# Nanobody mutations at the interface with a bacterial polymerase nucleotidyl transferase domain-containing protein

The target was a polymerase nucleotidyl transferase domain-containing protein from bacteria.

Target sequence: MINNEINAIKDRICLTVMPKRIYLFGSFAKGTYNEDSDYDFYIVVPHDAGNQIELSQKAYKSLRGIRKRPVDIVVGYESSFDERAKENTLEKIVKQEGLLLYER

Starting nanobody, numbered sequentially along the chain: EVQLVESGGGVVQPGGSLRLSCAASGFTFSSNIMYWYRQAAGIERELIASINSDGDTAYVDSVKGRFTISRDNSENTMYLQMNSLRAEDTGLYYCARWDLGLPPGEANFDYWGQGTLVTVSS

Folding the sequences together gives this model.
């Protein structure tokens, strides 16, 4: 389920973090959302993009003024995403249930 | 000390072109994501273009296809080529380095220059 707000968030993350990929996951990707649901984004970055926690904070802060509901942001490295998706990890859920919003 | 100095602004007619420069010093320019912002009177600074260490670029829709961000790491300089200028492009243009932990849209004057003024008028 992709709406104007989700697209705006995707565009802002691209400008600020310059990731390799962005996935939407969770209730909005599955169509089970309600009026209290958070947006859940998984951002795939190059291994040399920096610390994952700092990148997630940067991405989240960049959404000031454009998001209207809570947003959860998880950052993972491109170098490990496919390997982790083979195990019982969040990356597996993202690959199985997620919607790819952006890839370069 | 970190310094960013913008130049190249001026008065142009609609449809005209300008090339802005951002001279950087006091940090490792080549490893940083660099940004262009602009600010029209009475509104907050808007992030309009970005370029990473590999030379990948991103733009807001309002400038995509008209503006080109580039960098010359040997000269510690970033550029913004602005073509097909419109009246709504009028404003003060700033370059910035994204410090980890500082969001876009929050000004940290320790890292902002004076900007360079672009006026698009007939």
């Amino acid at each position: 389920m992709i709406n104007n707000e989700i697209n705006a968030i995707k565009d802002r993350i691209c400008l600020t973090v310059m990731p390799k990929r962005i996935y939407l996951f969770g209730s909005f990707a599955k169509g089970t959302y309600n009026e209290d649901s958070d947006y859940d984004f998984y951002i795939v970055v190059p291994h040399d993009a920096g610390n994952q926690i700092e990148l997630s904070q940067k991405a989240y802060k960049s959404l000031r003024g454009i998001r209207k509901r809570p947003v959860d942001i998880v950052v993972g490295y491109e170098s490990s995403f496919d390997e982790r998706a083979k195990e019982n990890t969040l990356e597996k859920i993202v690959k199985q249930e997620g919607l790819l919003l952006y890839e370069r | 000390e970190v310094q960013l100095v913008e130049s190249g602004g001026g008065v142009v007619q609609p449809g005209g072109s300008l090339r802005l420069s951002c001279a950087a010093s006091g940090f490792t320019f080549s490893s940083n994501i660099m940004y262009w912002y602009r600010q029209a009177a009475g509104i907050e600074r808007e992030l309009i273009a970005s370029i990473n260490s590999d030379g990948d670029t991103a733009y807001v829709d309002s400038v995509k296809g008209r503006f080109t961000i580039s960098r010359d790491n040997s000269e510690n300089t970033m550029y913004l080529q602005m073509n097909s200028l419109r009246a709504e492009d009028t404003g003060l243009y700033y370059c910035a380095r994204w410090d980890l932990g500082l969001p876009p849209g929050e000004a940290n004057f320790d890292y902002w220059g004076q900007g360079t003024l672009v006026t698009v008028s007939s």

All structures and binding effects described here were predicted by a model, and none was measured experimentally.

## W98H

The CDR3 mutation W98H ranked far lower than the starting design, which remained the baseline. Binder Trp98 had rested against target Lys58, whereas histidine kept no stable contact. The pose shifted: binder Ile33, Asp56 and Leu100 gained packing with target Met18, Arg104 and Lys58, respectively, while binder Glu106 lost its packing and salt bridge with target Arg64. The smaller, more polar ring probably could not replace the broad indole surface along the lysine's aliphatic stem.

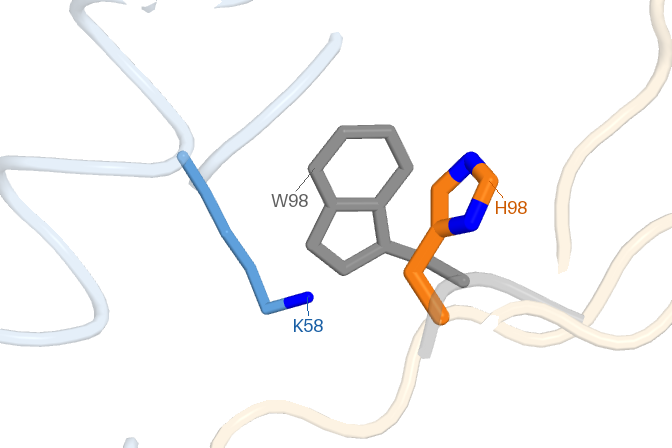
W98H beside target Lys58, with the old side chain in gray, the new one in orange and the target in blue. Here and below, any dashes link polar atoms that lie close in one sampled model; the text goes by what most predictions agree on, which may be fewer bonds.

## G101A

Predicted affinity was essentially unchanged by G101A in CDR3, and the mutation was not kept. Neither glycine nor alanine engaged the target consistently, so the added methyl group apparently had little to contribute. Elsewhere, binder Asp56 gained packing against target Arg104, and binder Glu106 lost packing against target Arg64.

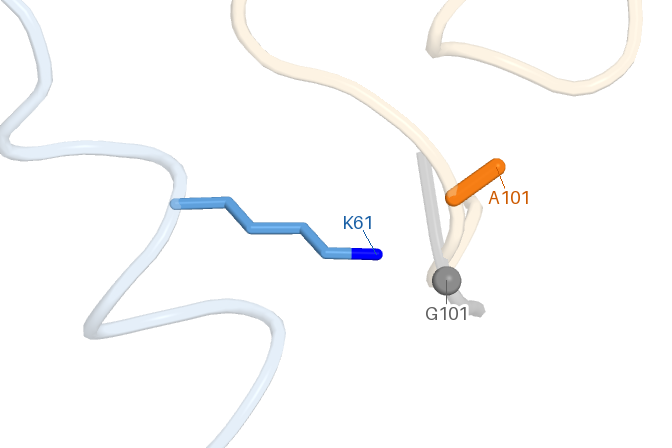
G101A, shown with target Lys61.

## L100P

With L100P in CDR3, the design came out ahead in the prediction and became the baseline. Binder Leu100 had only grazed target Glu54 and Lys58. Proline instead lay against target Ala49 and formed a backbone-to-backbone hydrogen bond with target Asn51. Binder Trp98 also gained contact with target Glu54, although binder Glu106 lost its packing and salt bridge with target Arg64. Proline restricts the backbone and may have favored a CDR3 shape suited to this target loop.

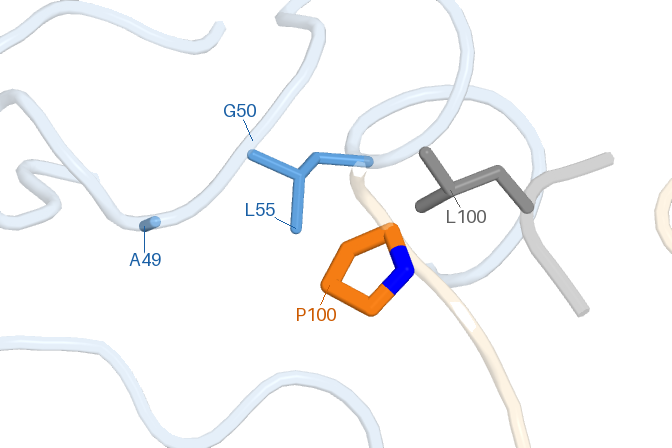
L100P with target Ala49, Gly50 and Leu55, the old binder superimposed on the new pose.

## N52D and D110M

Combining N52D in CDR2 with D110M in CDR3 sent computed binding sharply down. In the baseline, binder Asn52 contacted target Met18, and binder Asp110 formed a salt bridge with target Lys58. The variant could not be placed reliably, leaving its contacts unknown. A new charge beside methionine or the loss of the lysine's acidic partner could each have been costly. Neither mutation was kept.

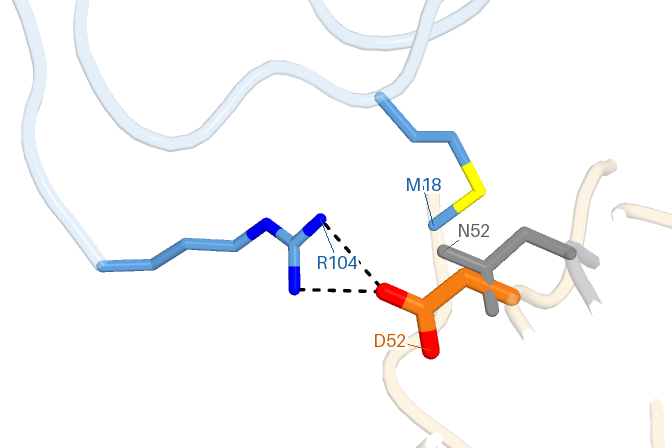
N52D, shown with target Met18 and Arg104.

## A58Y

The CDR2 mutation A58Y increased predicted affinity and was carried forward. Binder Ala58 had reached only target Leu15. Tyrosine kept that contact, extended to target Cys14 and Tyr102, and hydrogen-bonded to target Asp11. Binder Val60 also settled against target Leu15. The gain plausibly arose because the ring covered a largely nonpolar patch that alanine was too small to span, while offering a hydroxyl to its polar edge.

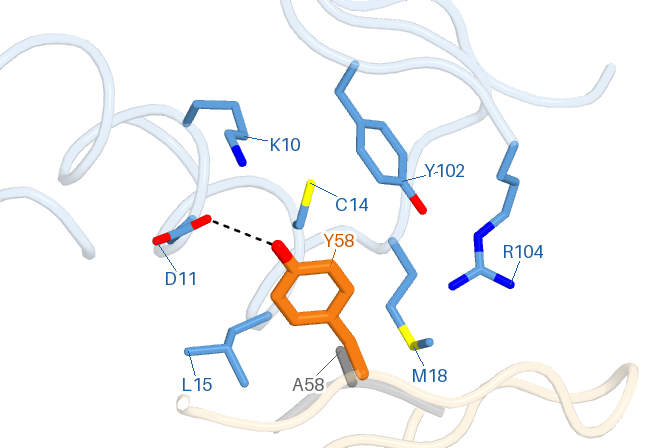
A58Y among target Lys10, Asp11, Cys14, Leu15, Met18, Tyr102 and Arg104.

## Y58K and G105L

The design carrying Y58K in CDR2 and G105L in CDR3 greatly underperformed the baseline in silico and was dropped. No dependable binding arrangement emerged. Lysine replaced the binder ring that had covered target Cys14, Leu15 and Tyr102 with a flexible, charged chain, a likely source of harm. Binder Gly105 had made no lasting contact, but leucine there could also have disturbed the loop.

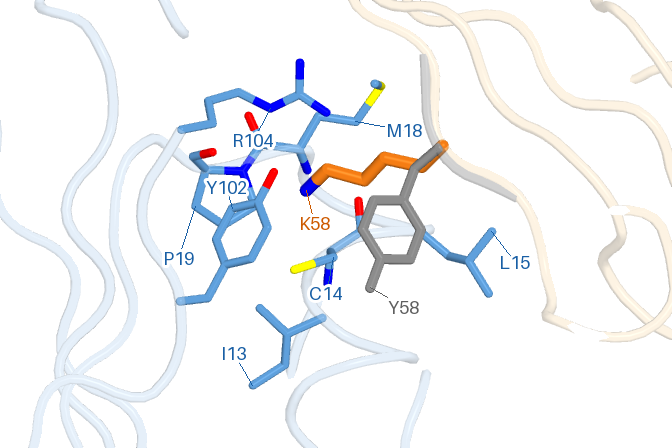
Y58K overlaid on the earlier design's pose, with target Ile13, Cys14, Leu15, Met18, Pro19, Tyr102 and Arg104.

## S31R and L102A

Together, S31R in CDR1 and L102A in CDR3 ranked higher, and both entered the baseline. Binder position 31 had no persistent target contact as either serine or arginine. Binder Leu102 had brushed target Glu54, whereas alanine held no contact, and binder Val60 lost its packing with target Leu15. These contacts did not explain the improvement, and neither mutation was tested alone.

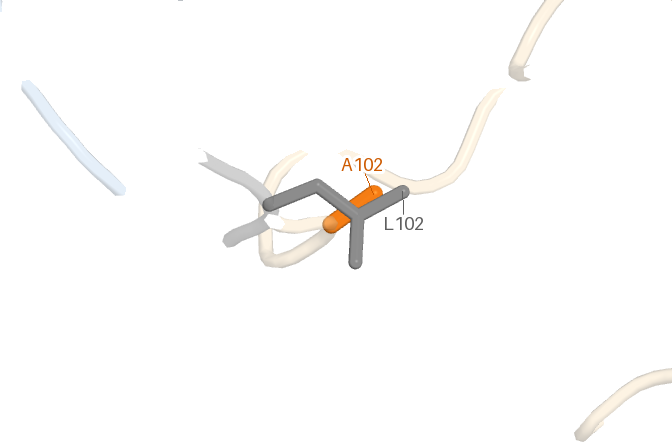
L102A, with no target residue near enough to be drawn.

## Y35F and I51V

Predicted affinity decreased steeply with Y35F in CDR1 and I51V in CDR2, so the baseline was retained. Binder Tyr35 had both leaned on target Thr16 and hydrogen-bonded to its backbone. Phenylalanine preserved only the packing. Binder position 51 stayed in marginal contact with target Met18, while binder Ile33 and Ser50 lost packing with target Val17 and Leu15, respectively. The missing hydroxyl was the more direct explanation, although valine may have altered the support beneath CDR2.

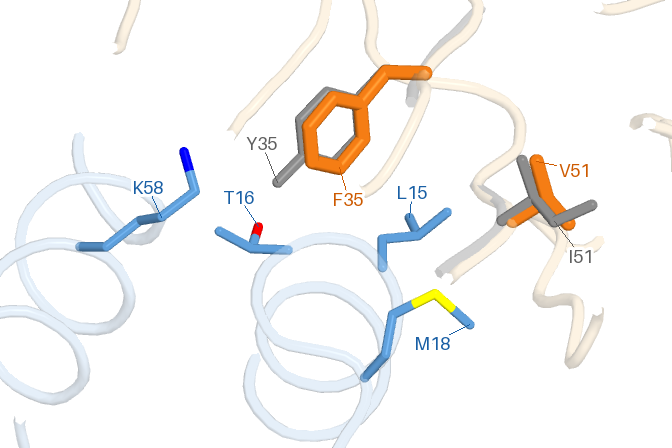
Y35F and I51V, shown with target Leu15, Thr16, Met18 and Lys58.

## Y58V

Y58V in CDR2 came out behind in the prediction and was not adopted. Valine still contacted target Cys14 and Leu15 and added Met18, but it gave up the hydrogen bond to target Asp11 and the packing with target Tyr102. Binder Ile33 also lost its contact with target Met18. A small hydrophobic residue thus seemed to do part of the job, while lacking tyrosine's reach and polar tip.

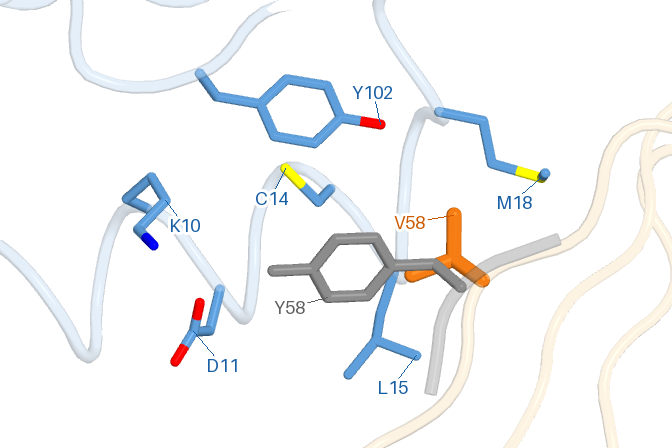
Y58V among target Lys10, Asp11, Cys14, Leu15, Met18 and Tyr102.

## Y35E

On its own, Y35E in CDR1 ranked far below the baseline and was discarded. The binder's placement became too uncertain to assign contacts. Glutamate lacks the ring that had rested on target Thr16 and, when charged, cannot donate a hydrogen bond to a backbone carbonyl. The result supported the inference that this site favored an aromatic side chain bearing a hydroxyl.

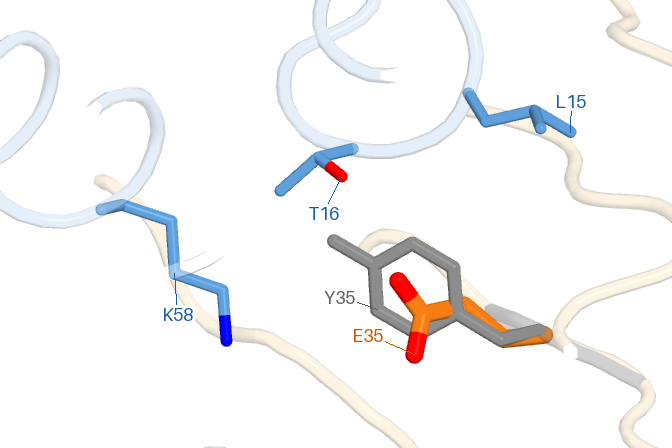
Y35E overlaid on the earlier design's pose, with target Leu15, Thr16 and Lys58.

## I33P and Y58A

Computed binding went down heavily when I33P in CDR1 was paired with Y58A in CDR2, and neither was kept. The model found no convincing pose. Binder Ile33 had contacted target Val17 and Met18, and proline may have removed that packing or distorted the backbone. Returning binder position 58 to alanine reversed an earlier gain, but the share of each mutation could not be separated.

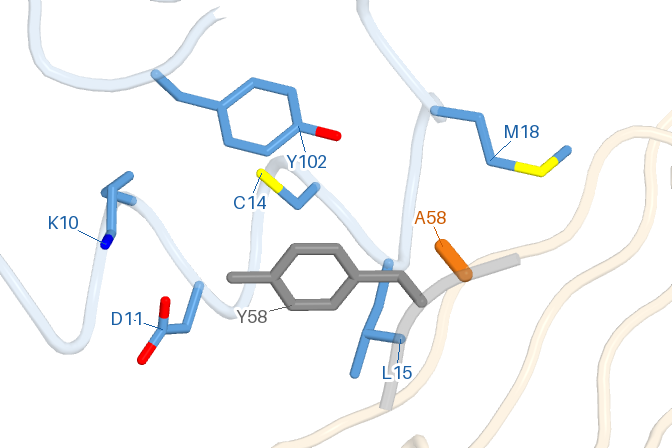
Y58A among target Lys10, Asp11, Cys14, Leu15, Met18 and Tyr102.

## Y35S and W98G

The pair Y35S in CDR1 and W98G in CDR3 came out far behind in the prediction, leaving the baseline in place. Binder Ser35 lost both interactions with target Thr16 and only skimmed target Leu15. Binder Trp98 had lain against target Leu55 and Lys58, whereas glycine scarcely reached the lysine. A new hydrogen bond from binder Tyr58 to target Lys10 did not compensate. Removing both rings probably left the interface underfilled, and serine appeared too short to put its hydroxyl where tyrosine's had been.

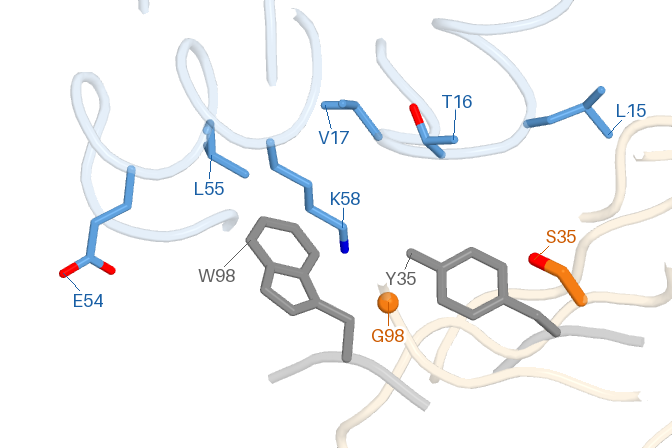
W98G and Y35S, shown with target Leu15, Thr16, Val17, Glu54, Leu55 and Lys58.

## N52D and W98E

N52D in CDR2 with W98E in CDR3 caused a large decrease in predicted affinity, and the pair was set aside. Binder Asp52 stayed against target Met18 and added a salt bridge to target Arg104. Binder Glu98 formed a salt bridge with target Lys58, but tryptophan's packing with target Leu55 and Lys58 disappeared, as did that of binder Ile33 with target Val17. Charged groups pay a price for shedding water, and the new ion pairs probably could not offset both that cost and the lost nonpolar contact.

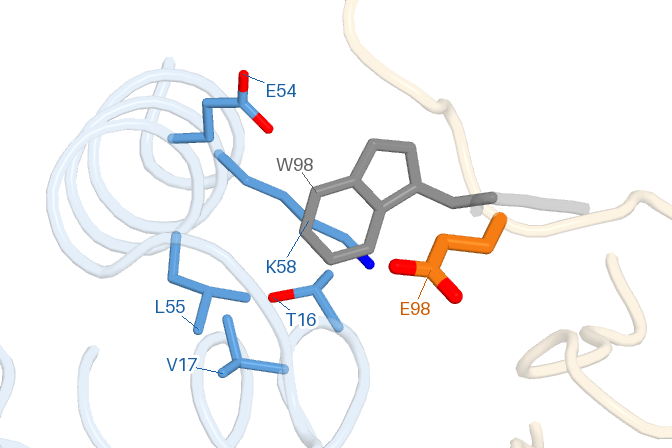
W98E, shown with target Thr16, Val17, Glu54, Leu55 and Lys58.

## T57S and Y58E

The CDR2 mutations T57S and Y58E underperformed in silico by a wide margin and were not retained. The variant had no well-defined position on the target. Binder Thr57 had made only glancing contact with target Met18, so Y58E was the likelier cause, though it was not isolated. Glutamate removed the aromatic surface and would have put a negative charge near target Asp11.

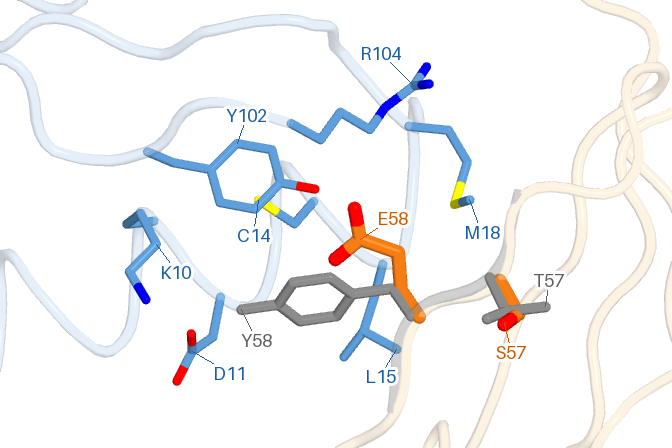
Y58E and T57S overlaid on the earlier design's pose, with target Lys10, Asp11, Cys14, Leu15, Met18, Tyr102 and Arg104.

## W98S

The single CDR3 mutation W98S ranked much lower, and the baseline stood. Serine lost the contact with target Leu55 and only grazed target Lys58, while binder Ile33 lost packing with target Val17. As with histidine, the outcome suggested that binder position 98 needed a large nonpolar surface.

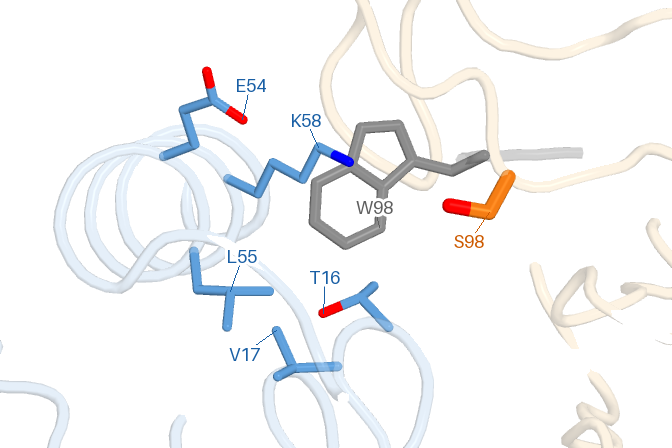
W98S, shown with target Thr16, Val17, Glu54, Leu55 and Lys58.

## I33V and Y59F

With I33V in CDR1 and Y59F in CDR2, computed binding went down, and neither was carried forward. Binder Ile33 had fitted against target Val17 and Met18, but the shorter valine kept only a faint contact with the methionine. Binder position 59 remained at the fringe of target Leu15 with either ring. Reduced packing at position 33 was the more evident explanation, although Y59F may have contributed.

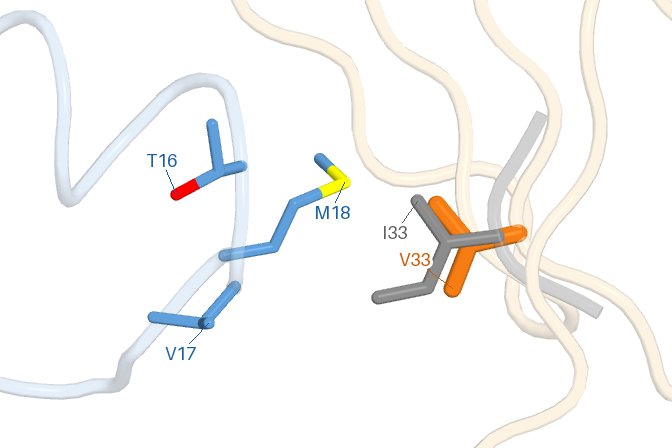
I33V beside target Thr16, Val17 and Met18.

## Final design and target preferences

The best design carried S31R, A58Y, L100P and L102A. It ranked far higher than the starting nanobody, and its interface was predicted with confidence.

Final sequence: EVQLVESGGGVVQPGGSLRLSCAASGFTFSRNIMYWYRQAAGIERELIASINSDGDTYYVDSVKGRFTISRDNSENTMYLQMNSLRAEDTGLYYCARWDPGAPPGEANFDYWGQGTLVTVSS

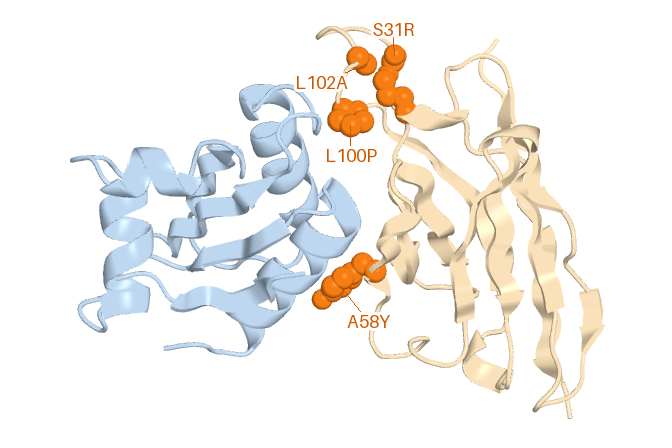
The final complex, with the target in pale blue, the binder in pale orange and side chains that differ from the start as orange spheres.

The predictions favored three aromatic binder residues. Tyr35 contacted target Thr16 and hydrogen-bonded to its backbone. Tyr58 covered target Cys14, Leu15 and Tyr102 while hydrogen-bonding to Asp11. Trp98 supplied a broad surface against target Leu55 and Lys58.

Around these, the modelled interface used hydrophobic binder residues, with Ile33 against target Val17 and Met18 and framework Leu47 against target Leu15. Small polar binder residues also took part: Ser50 contacted target Leu15 and hydrogen-bonded to its backbone, Asn52 rested on target Met18, and Asp56 formed a salt bridge with target Arg104. In CDR3, binder Pro104 lay against target Glu54. Proline was also favored over leucine at binder position 100, although its initial contacts were not among those of the final interface.

Overall, the predictions favored keeping tyrosine at binder positions 35 and 58, tryptophan at 98 and, on the weaker evidence of paired mutations, isoleucine at 33 and neutral asparagine at 52. They disfavored shrinking the aromatic residues or exchanging them for charged ones, even where a new salt bridge could form.